# Mutating a minibinder against a Rhodococcus DUF6924 protein

Our target is a DUF6924 domain-containing protein from Rhodococcus: MTRALPDTVESLLIRTDFSDDAGWRATVEAASQPWDLGGGVITGAHLLVVDDAAFDGLTLAELADVIDGPPPYYVFLADSDTIADPEHSILAVDTSGDPSDFPTFRVHPSQMPSVENNLSLANMDFDDFASAVGADGVFRGFGPPPTKRVLSKAALLDAIDRSTLSTEAIIEYRAALEDSLTDDESANFTPDMRSSHDDLVTRRHEYNEYSSWIVGLDESINALGAGGAALVIRLIASTRQDRLHGSCTVWVDPVNLVPIAVLAYGVPAPRRAH

Our starting minibinder is: DDEEIFRFLLFRLLSVMRDLFRYGGGDDDNEDAIEELLSLREALDDFSDDDVDNDDDRKTAKILQKIFSIVE

Predicted complex (target, then binder):
């Protein structure tokens, strides 16, 4: 019996119970359902199905032998519990760790696009999902999206002068805000800036590696570490300094709109002769 | 250079995709993030095949698969 996993950029969904073809087909259909990102813009989980009887009854110990070390760093199994479950919850397996004790959690098929896309891109850690499962061990989502507010551009501009942020950060924020083509800015509420702080600390190397210029990274890490509520505004950084693309993220006080942190970064305009 | 810009666009795209895939299931309030996502995809589509072919990173291949599989 030859058990070989394909080498692919897609995430593997491996069939390990062959007792019920209809249950298996229902599982694949549910896991592959379209995901509407908003406004009819559609994506889904990117799964390569391994429907090979050689994997019937595969245990996690046997899986460890088949993989013989990453990659893959995770896989999805449709196991006997998947088939028996009326909702067909899928087993996610963290194959990056100790092969004698792979971490696992169950995924409701409606959440496969979220789990698959964020794990495959390394946007989120396996434990981010595993720690968010319900009492039954099934991940059914992170809950509702952040509350949004619409903020007046004029009110935001008026509040900038009360900030104690560095001159460089304030220049970037004001320029990005003035370059915005809208009269209002959409902002996401966060009850605790600590989550933003942790994200910046975790990805500090990437910000420095992928940006030709960056303003306010260390200042923002320090400010966000204090925690507390904020409104988060995402702007396009100004192109006035021979810059092609850039991002400007701003955390403002939810009551007085004074900026608490500004992170701006991007790349210069390309040279045509290159 | 073009490779530097390409890699930055991929990095920005990952940031936008993280938020959208975390909360995106059918929430019409995502309009700003969707607009940014589509703008980044358009910018990536302008790069030559030579720039893309010089990057055989599996992560890059995954990002490109995901962004160009999105249906408007």
């Amino acid at each position: 019996m030859t058990r070989a996993l394909p080498d692919t950029v897609e995430s593997l969904l491996i069939r390990t119970d062959f007792s019920d073809d209809a249950g298996w087909r229902a599982t694949v259909e549910a896991a592959s359902q379209p995901w509407d990102l908003g406004g009819g813009v559609i994506t889904g989980a990117h799964l390569l199905v391994v429907d090979d009887a050689a994997f019937d009854g595969l245990t996690l110990a046997e899986l460890a032998d088949v993989i013989d070390g990453p990659p893959p760093y995770y896989v999805f199994l449709a196991d006997s519990d998947t088939i028996a479950d009326p909702e067909h919850s899928i087993l996610a397996v963290d194959t990056s760790g100790d092969p004698s004790d792979f971490p696992t959690f169950r995924v409701h098929p409606s959440q496969m696009p979220s789990v698959e896309n964020n794990l495959s891109l390394a946007n989120m850690d396996f434990d981010d999902f595993a720690s968010a499962v319900g009492a039954d061990g099934v991940f059914r989502g992170f809950g509702p999206p952040p509350t949004k507010r619409v903020l007046s551009k004029a009110a935001l501009l008026d509040a900038i002068d009360r900030s104690t942020l560095s001159t460089e950060a304030i220049i970037e924020y004001r320029a990005a805000l003035e370059d915005s083509l809208t009269d209002d800015e959409s902002a996401n509420f966060t009850p605790d800036m600590r989550s933003s702080h942790d994200d910046l600390v975790t990805r500090r190397h990437e910000y420095n590696e992928y940006s030709s210029w960056i303003v306010g990274l260390d200042e923002s890490i320090n400010a966000l570490g204090a925690g507390g509520a904020a409104l988060v505004i995402r702007l396009i950084a100004s192109t006035r300094q021979d810059r092609l693309h850039g991002s400007c993220t701003v955390w403002v006080d939810p009551v007085n709109l004074v900026p608490i942190a500004v992170l701006a970064y991007g790349v210069p305009a390309p040279r045509r002769a290159h | 250079d073009d490779e530097e810009i390409f890699r930055f666009l991929l990095f920005r795209l990952l940031s936008v995709m993280r938020d959208l895939f975390r909360y995106g299931g059918g929430d019409d309030d995502n309009e700003d993030a969707i607009e940014e996502l589509l703008s980044l995809r358009e910018a990536l589509d302008d790069f030559s095949d030579d720039d893309v072919d010089n990057d055989d990173d599996r992560k890059t291949a995954k990002i490109l698969q995901k962004i160009f599989s999105i249906v408007e």

Every structure and binding effect we discuss is computed rather than measured.

Step 1. We mutate Q to R at position 65 and S to R at position 69, in binder helix 3. The prediction marks this pair as affinity-reducing. Originally, Q65 hydrogen-bonds to target E10, and S69 to target H46. R69 now forms a salt bridge with E10, but R65 has no stable partner, so the new charge pair apparently cannot repay the lost bonds.

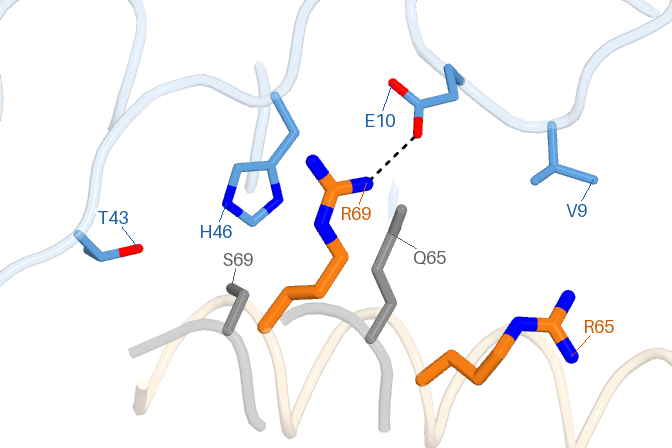
Q to R at position 65 and S to R at position 69, old side chains gray and new orange, with target E10 and H46 in blue. These views use one predicted model apiece and draw its polar contacts as dashes; the discussion ignores those that don't recur across predictions.

Step 2. In helix 1, we change E to S at position 4, R to G at position 18 and F to Y at position 21. Modelling places this far below the incumbent, still our starting design. Glycine gives up the salt bridge to target D199 and may loosen the helix. Y21 adds hydrogen bonds to target T43 and N117, S4 stays peripheral, and the binder shifts.

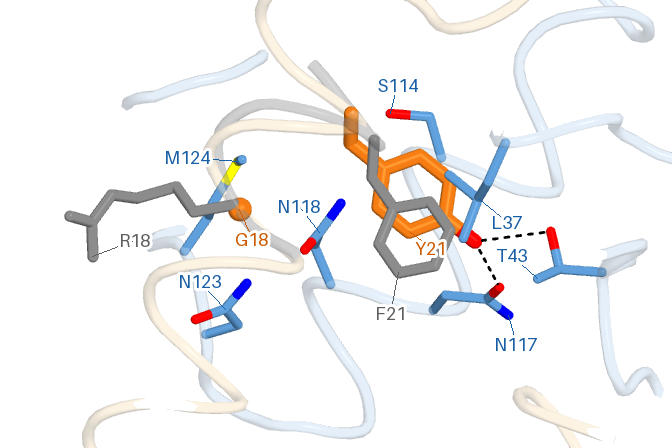
R to G at position 18 and F to Y at position 21, with target T43, N117 and N123.

Step 3. Next come M to H at position 17, G to I at position 25 and D to V at position 28. We have reason to expect weaker binding. In helix 1, M17 rests against target L121, which histidine only grazes. The loop's I25 gains target W35 and L37, while binder F21 loses L37, suggesting competition for one hydrophobic patch. V28 makes no lasting contact.

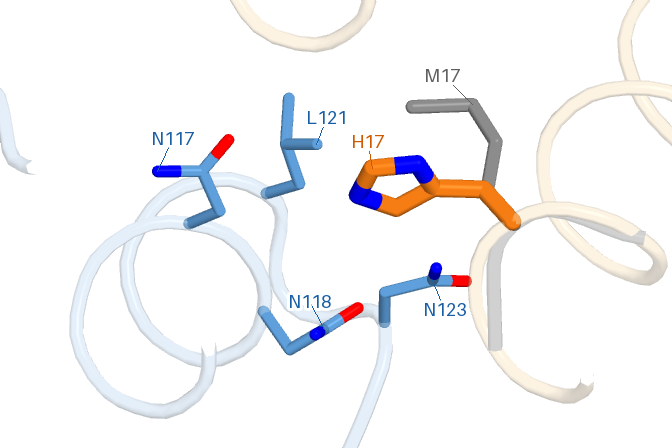
M to H at position 17, with target N117, N118, L121 and N123.

Step 4. We try F to W at position 11, R to K at position 18 and D to N at position 27. This variant is predicted to engage the target more strongly, and becomes the incumbent. W11 trades an aromatic patch, target Y207, Y210 and Y265, for R203. K18 loses the bridge to target D199, but bonds to the N123 backbone and avoids the positive R203. N27 only skims the target. Less repulsion may help, though no mutation is isolated.

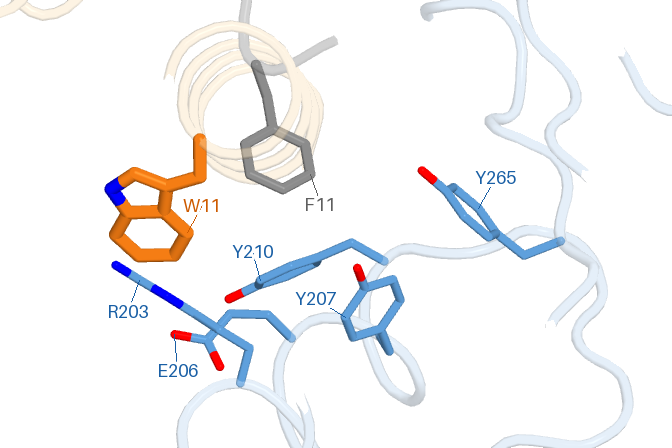
F to W at position 11, with target R203, Y207, Y210 and Y265.

Step 5. We add L to E at position 14 and D to L at position 29. The computed verdict is affinity-enhancing, so both carry forward into the incumbent. E14 abandons leucine's packing against target L121 and N123. In helix 2, however, where D29 reaches only target K148, L29 also covers P145, P146 and T190. Burying those nonpolar proline rings plausibly outweighs the loss.

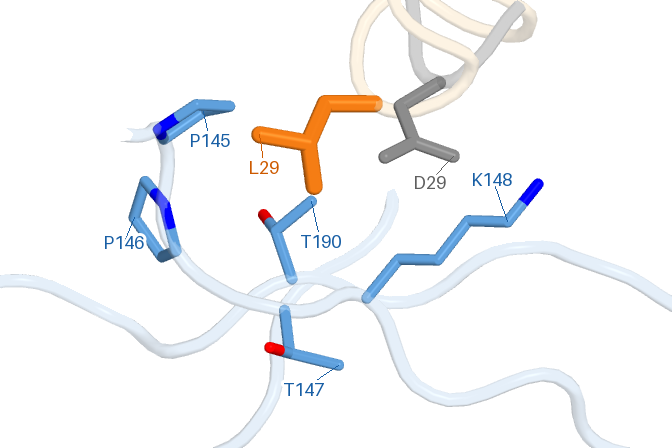
D to L at position 29, with target P145, P146, K148 and T190.

Step 6. Now take K to R at position 18, I to E at position 70 and V to M at position 71. The prediction falls far below the incumbent. R18 again brings positive charge near target R203. In the binder's tail, E70 loses isoleucine's light hydrophobic contacts, and M71 touches target I42 without the former backbone hydrogen bond. The binder shifts, and any of these changes could contribute.

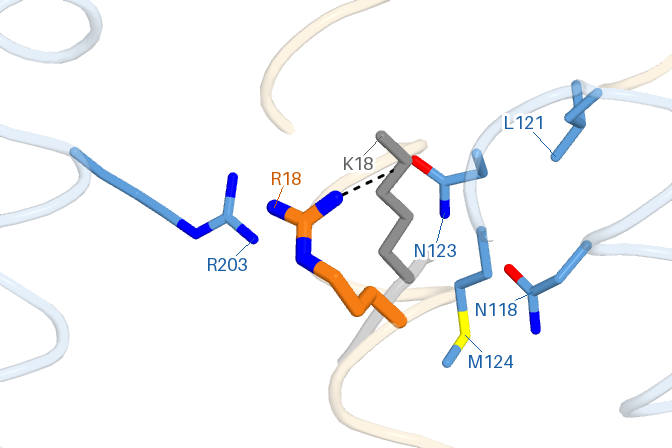
K to R at position 18, with target L121, N123 and R203.

Step 7. We mutate D to W at position 32 and Q to N at position 65. We can expect much weaker binding. In helix 2, position 32 switches from target I233 to R234, and binder E36 loses its salt bridge to that arginine, perhaps through crowding. N65, one carbon shorter than glutamine, loses the bond to target E10.

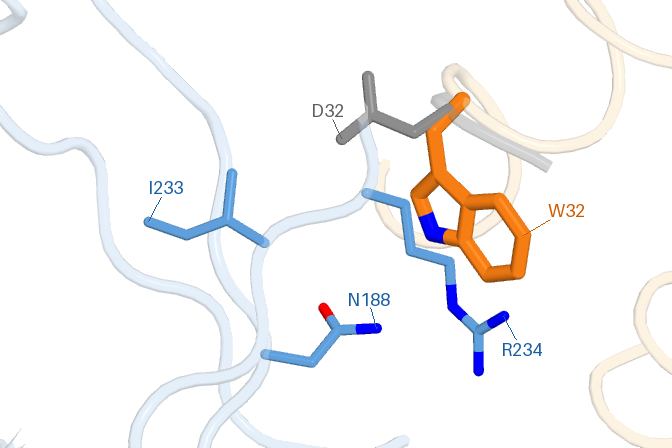
D to W at position 32, with target N188, I233 and R234.

Step 8. Consider L to N at position 9, L to Y at position 29 and K to M at position 66. As modelled, this variant holds the target far less strongly than the incumbent. In helix 3, K66 hydrogen-bonds to target H46, N117 and S120 and pairs with E116. Methionine, lacking the charged amine, keeps only packing against H46. Y29 retains just the target prolines, and N9 loses a marginal contact. The lysine network seems the likeliest cost.

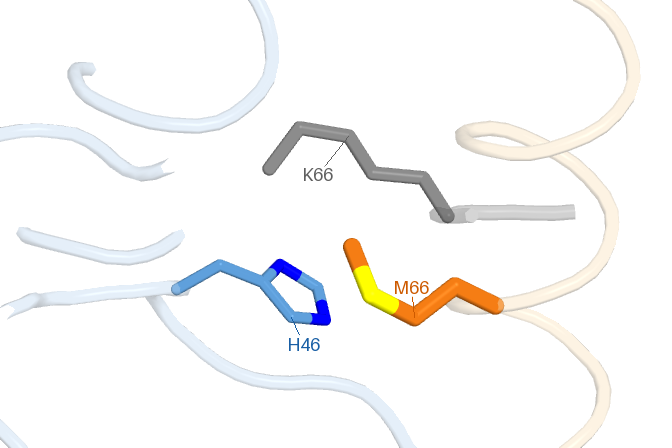
K to M at position 66, with target H46 and the old binder laid onto the new pose.

Step 9. We combine R to G at position 22 with Q to R at position 65. The prediction reads affinity-reducing. G22, in helix 1, loses a hydrogen bond to the target N123 backbone. This time R65 does form a salt bridge with target E10, but binder K66 loses its bond to target H46. Charge pairing again seems insufficient compensation.

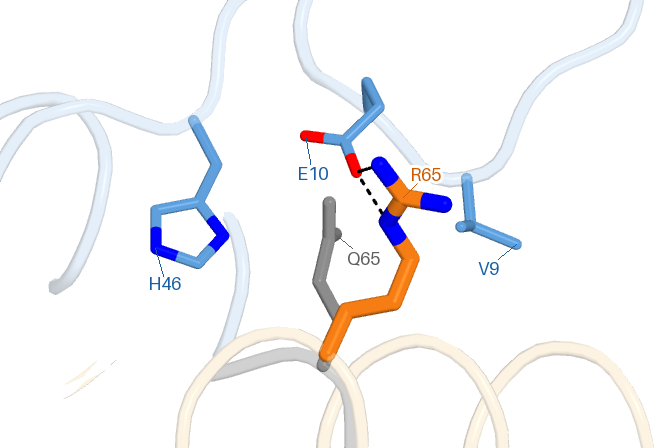
Q to R at position 65, with target V9, E10 and H46.

Step 10. Here we have F to H at position 8, D to T at position 32 and E to H at position 36. Computation ranks them below the incumbent. In helix 1, H8 bonds to the target Y210 backbone but leaves Y265 and G266. T32 loses target I233, while H36 exchanges bonds to target R234 and S247 for packing against I236. Histidine probably complements that arginine less well than glutamate does.

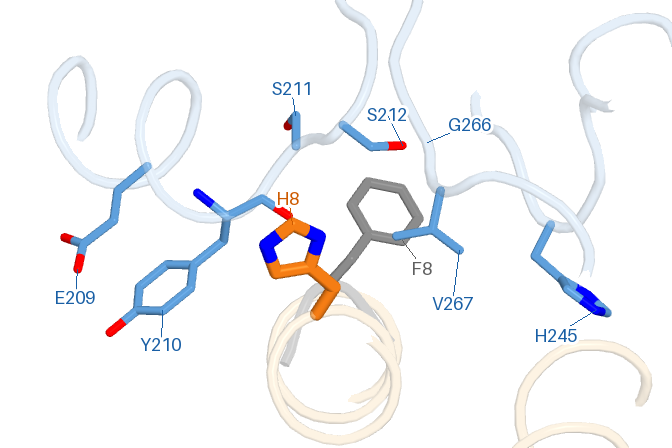
F to H at position 8, with target Y210, G266 and V267.

Step 11. We change S to Y at position 39, K to E at position 62 and E to R at position 72. Binding is expected to be much weaker. In the incumbent, K62 on helix 3 bonds to the target S120 backbone, while S39 on helix 2 and the terminal E72 merely brush the target. The variant cannot be placed reliably, so contacts cannot explain this result.

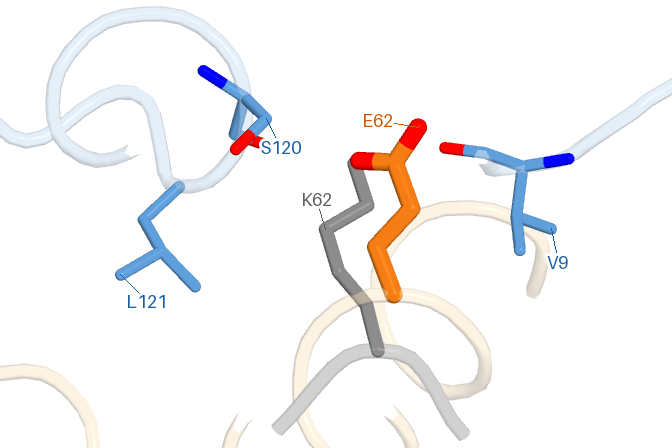
K to E at position 62, with target V9, S120 and L121.

Step 12. We try K to L at position 18 and G to L at position 26. This variant is predicted to engage far less strongly than the incumbent. L18 keeps only packing against target N123. L26 meets target P145 but loses the loop's backbone bond to target D36, which may need glycine's flexibility. The binder moves, shedding several helix 1 contacts.

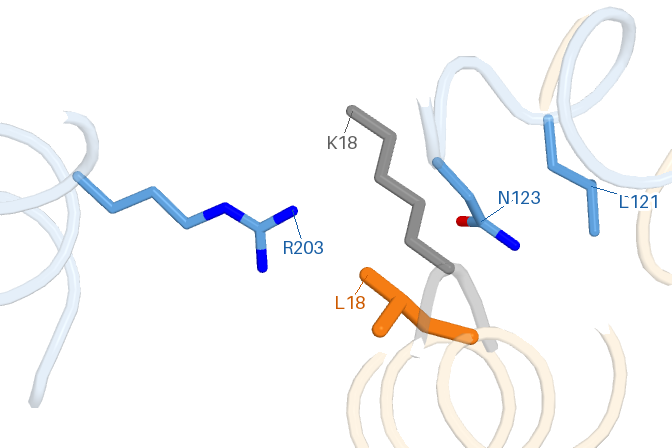
K to L at position 18, with target L121, N123 and R203.

Step 13. Near the binder's ends, we mutate E to M at position 4 and V to T at position 71. The prediction is roughly affinity-neutral, and the incumbent stays. M4 gains a contact with target S212, without evident benefit. T71 preserves the backbone bond to target I42, perhaps because threonine branches like valine.

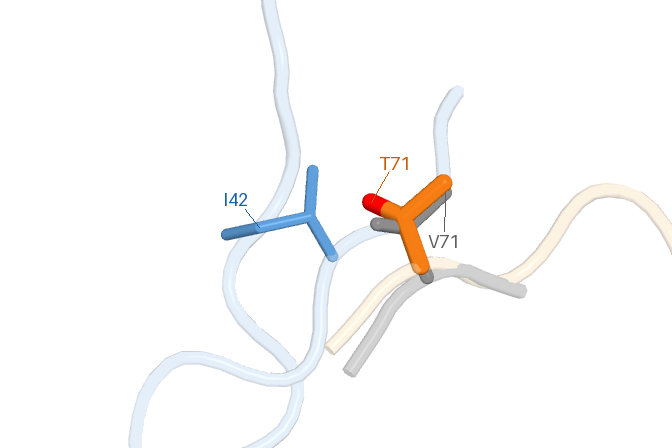
V to T at position 71, with target I42.

Step 14. Take K to M at position 18, L to K at position 29 and E to R at position 36. Modelling puts this far below the incumbent. M18 loses target L121 and the bond to N123, and K29 leaves the target prolines. R36, its charge reversed, pairs with target E185 instead of R234. The binder shifts, plausibly because several anchors go together.

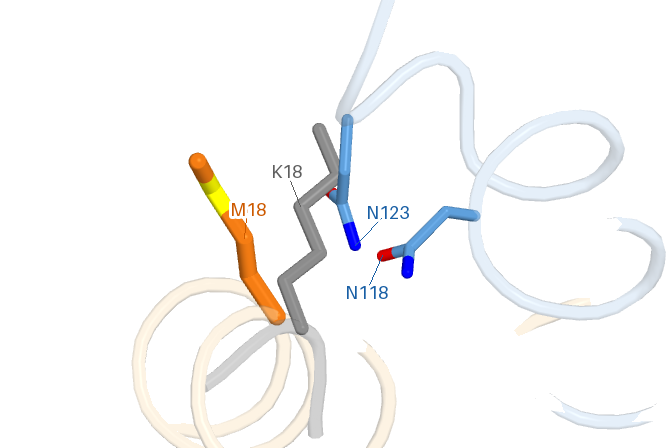
K to M at position 18, with target N118 and N123 and the old binder laid onto the new pose.

Our best predicted design therefore carries the mutations of steps 4 and 5: DDEEIFRFLLWRLESVMKDLFRYGGGNDLNEDAIEELLSLREALDDFSDDDVDNDDDRKTAKILQKIFSIVE

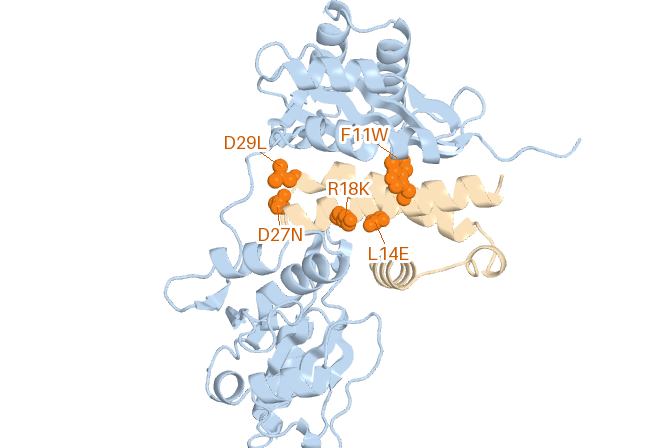
The final complex, target pale blue and binder pale orange, with side chains that differ from the start as orange spheres.

So what does this target want? In the confidently modelled final complex, binder F8 and W11 both lie against target Y210 and Y265, although W11 sits elsewhere in step 4. Along helix 1, the predictions favor designs with these aromatics, hydrophobic M17 and F21 against target L121, and K18 and R22 beside target N123. In helix 2, they favor leucine at 29 on the target prolines and glutamate at 36 facing target R234. In helix 3, they favor Q65, K66 and S69, bonding around target E10, H46 and E116. Glycine at 26 and valine or threonine at 71 preserve the backbone pairing.

Since mutations always come in groups here, these individual preferences remain inferences. With that caution, the predictions disfavor glycine at binder positions 18 and 22, arginine at 65, a bulky residue at 26 or 32, and removing the charge at 36 or 66.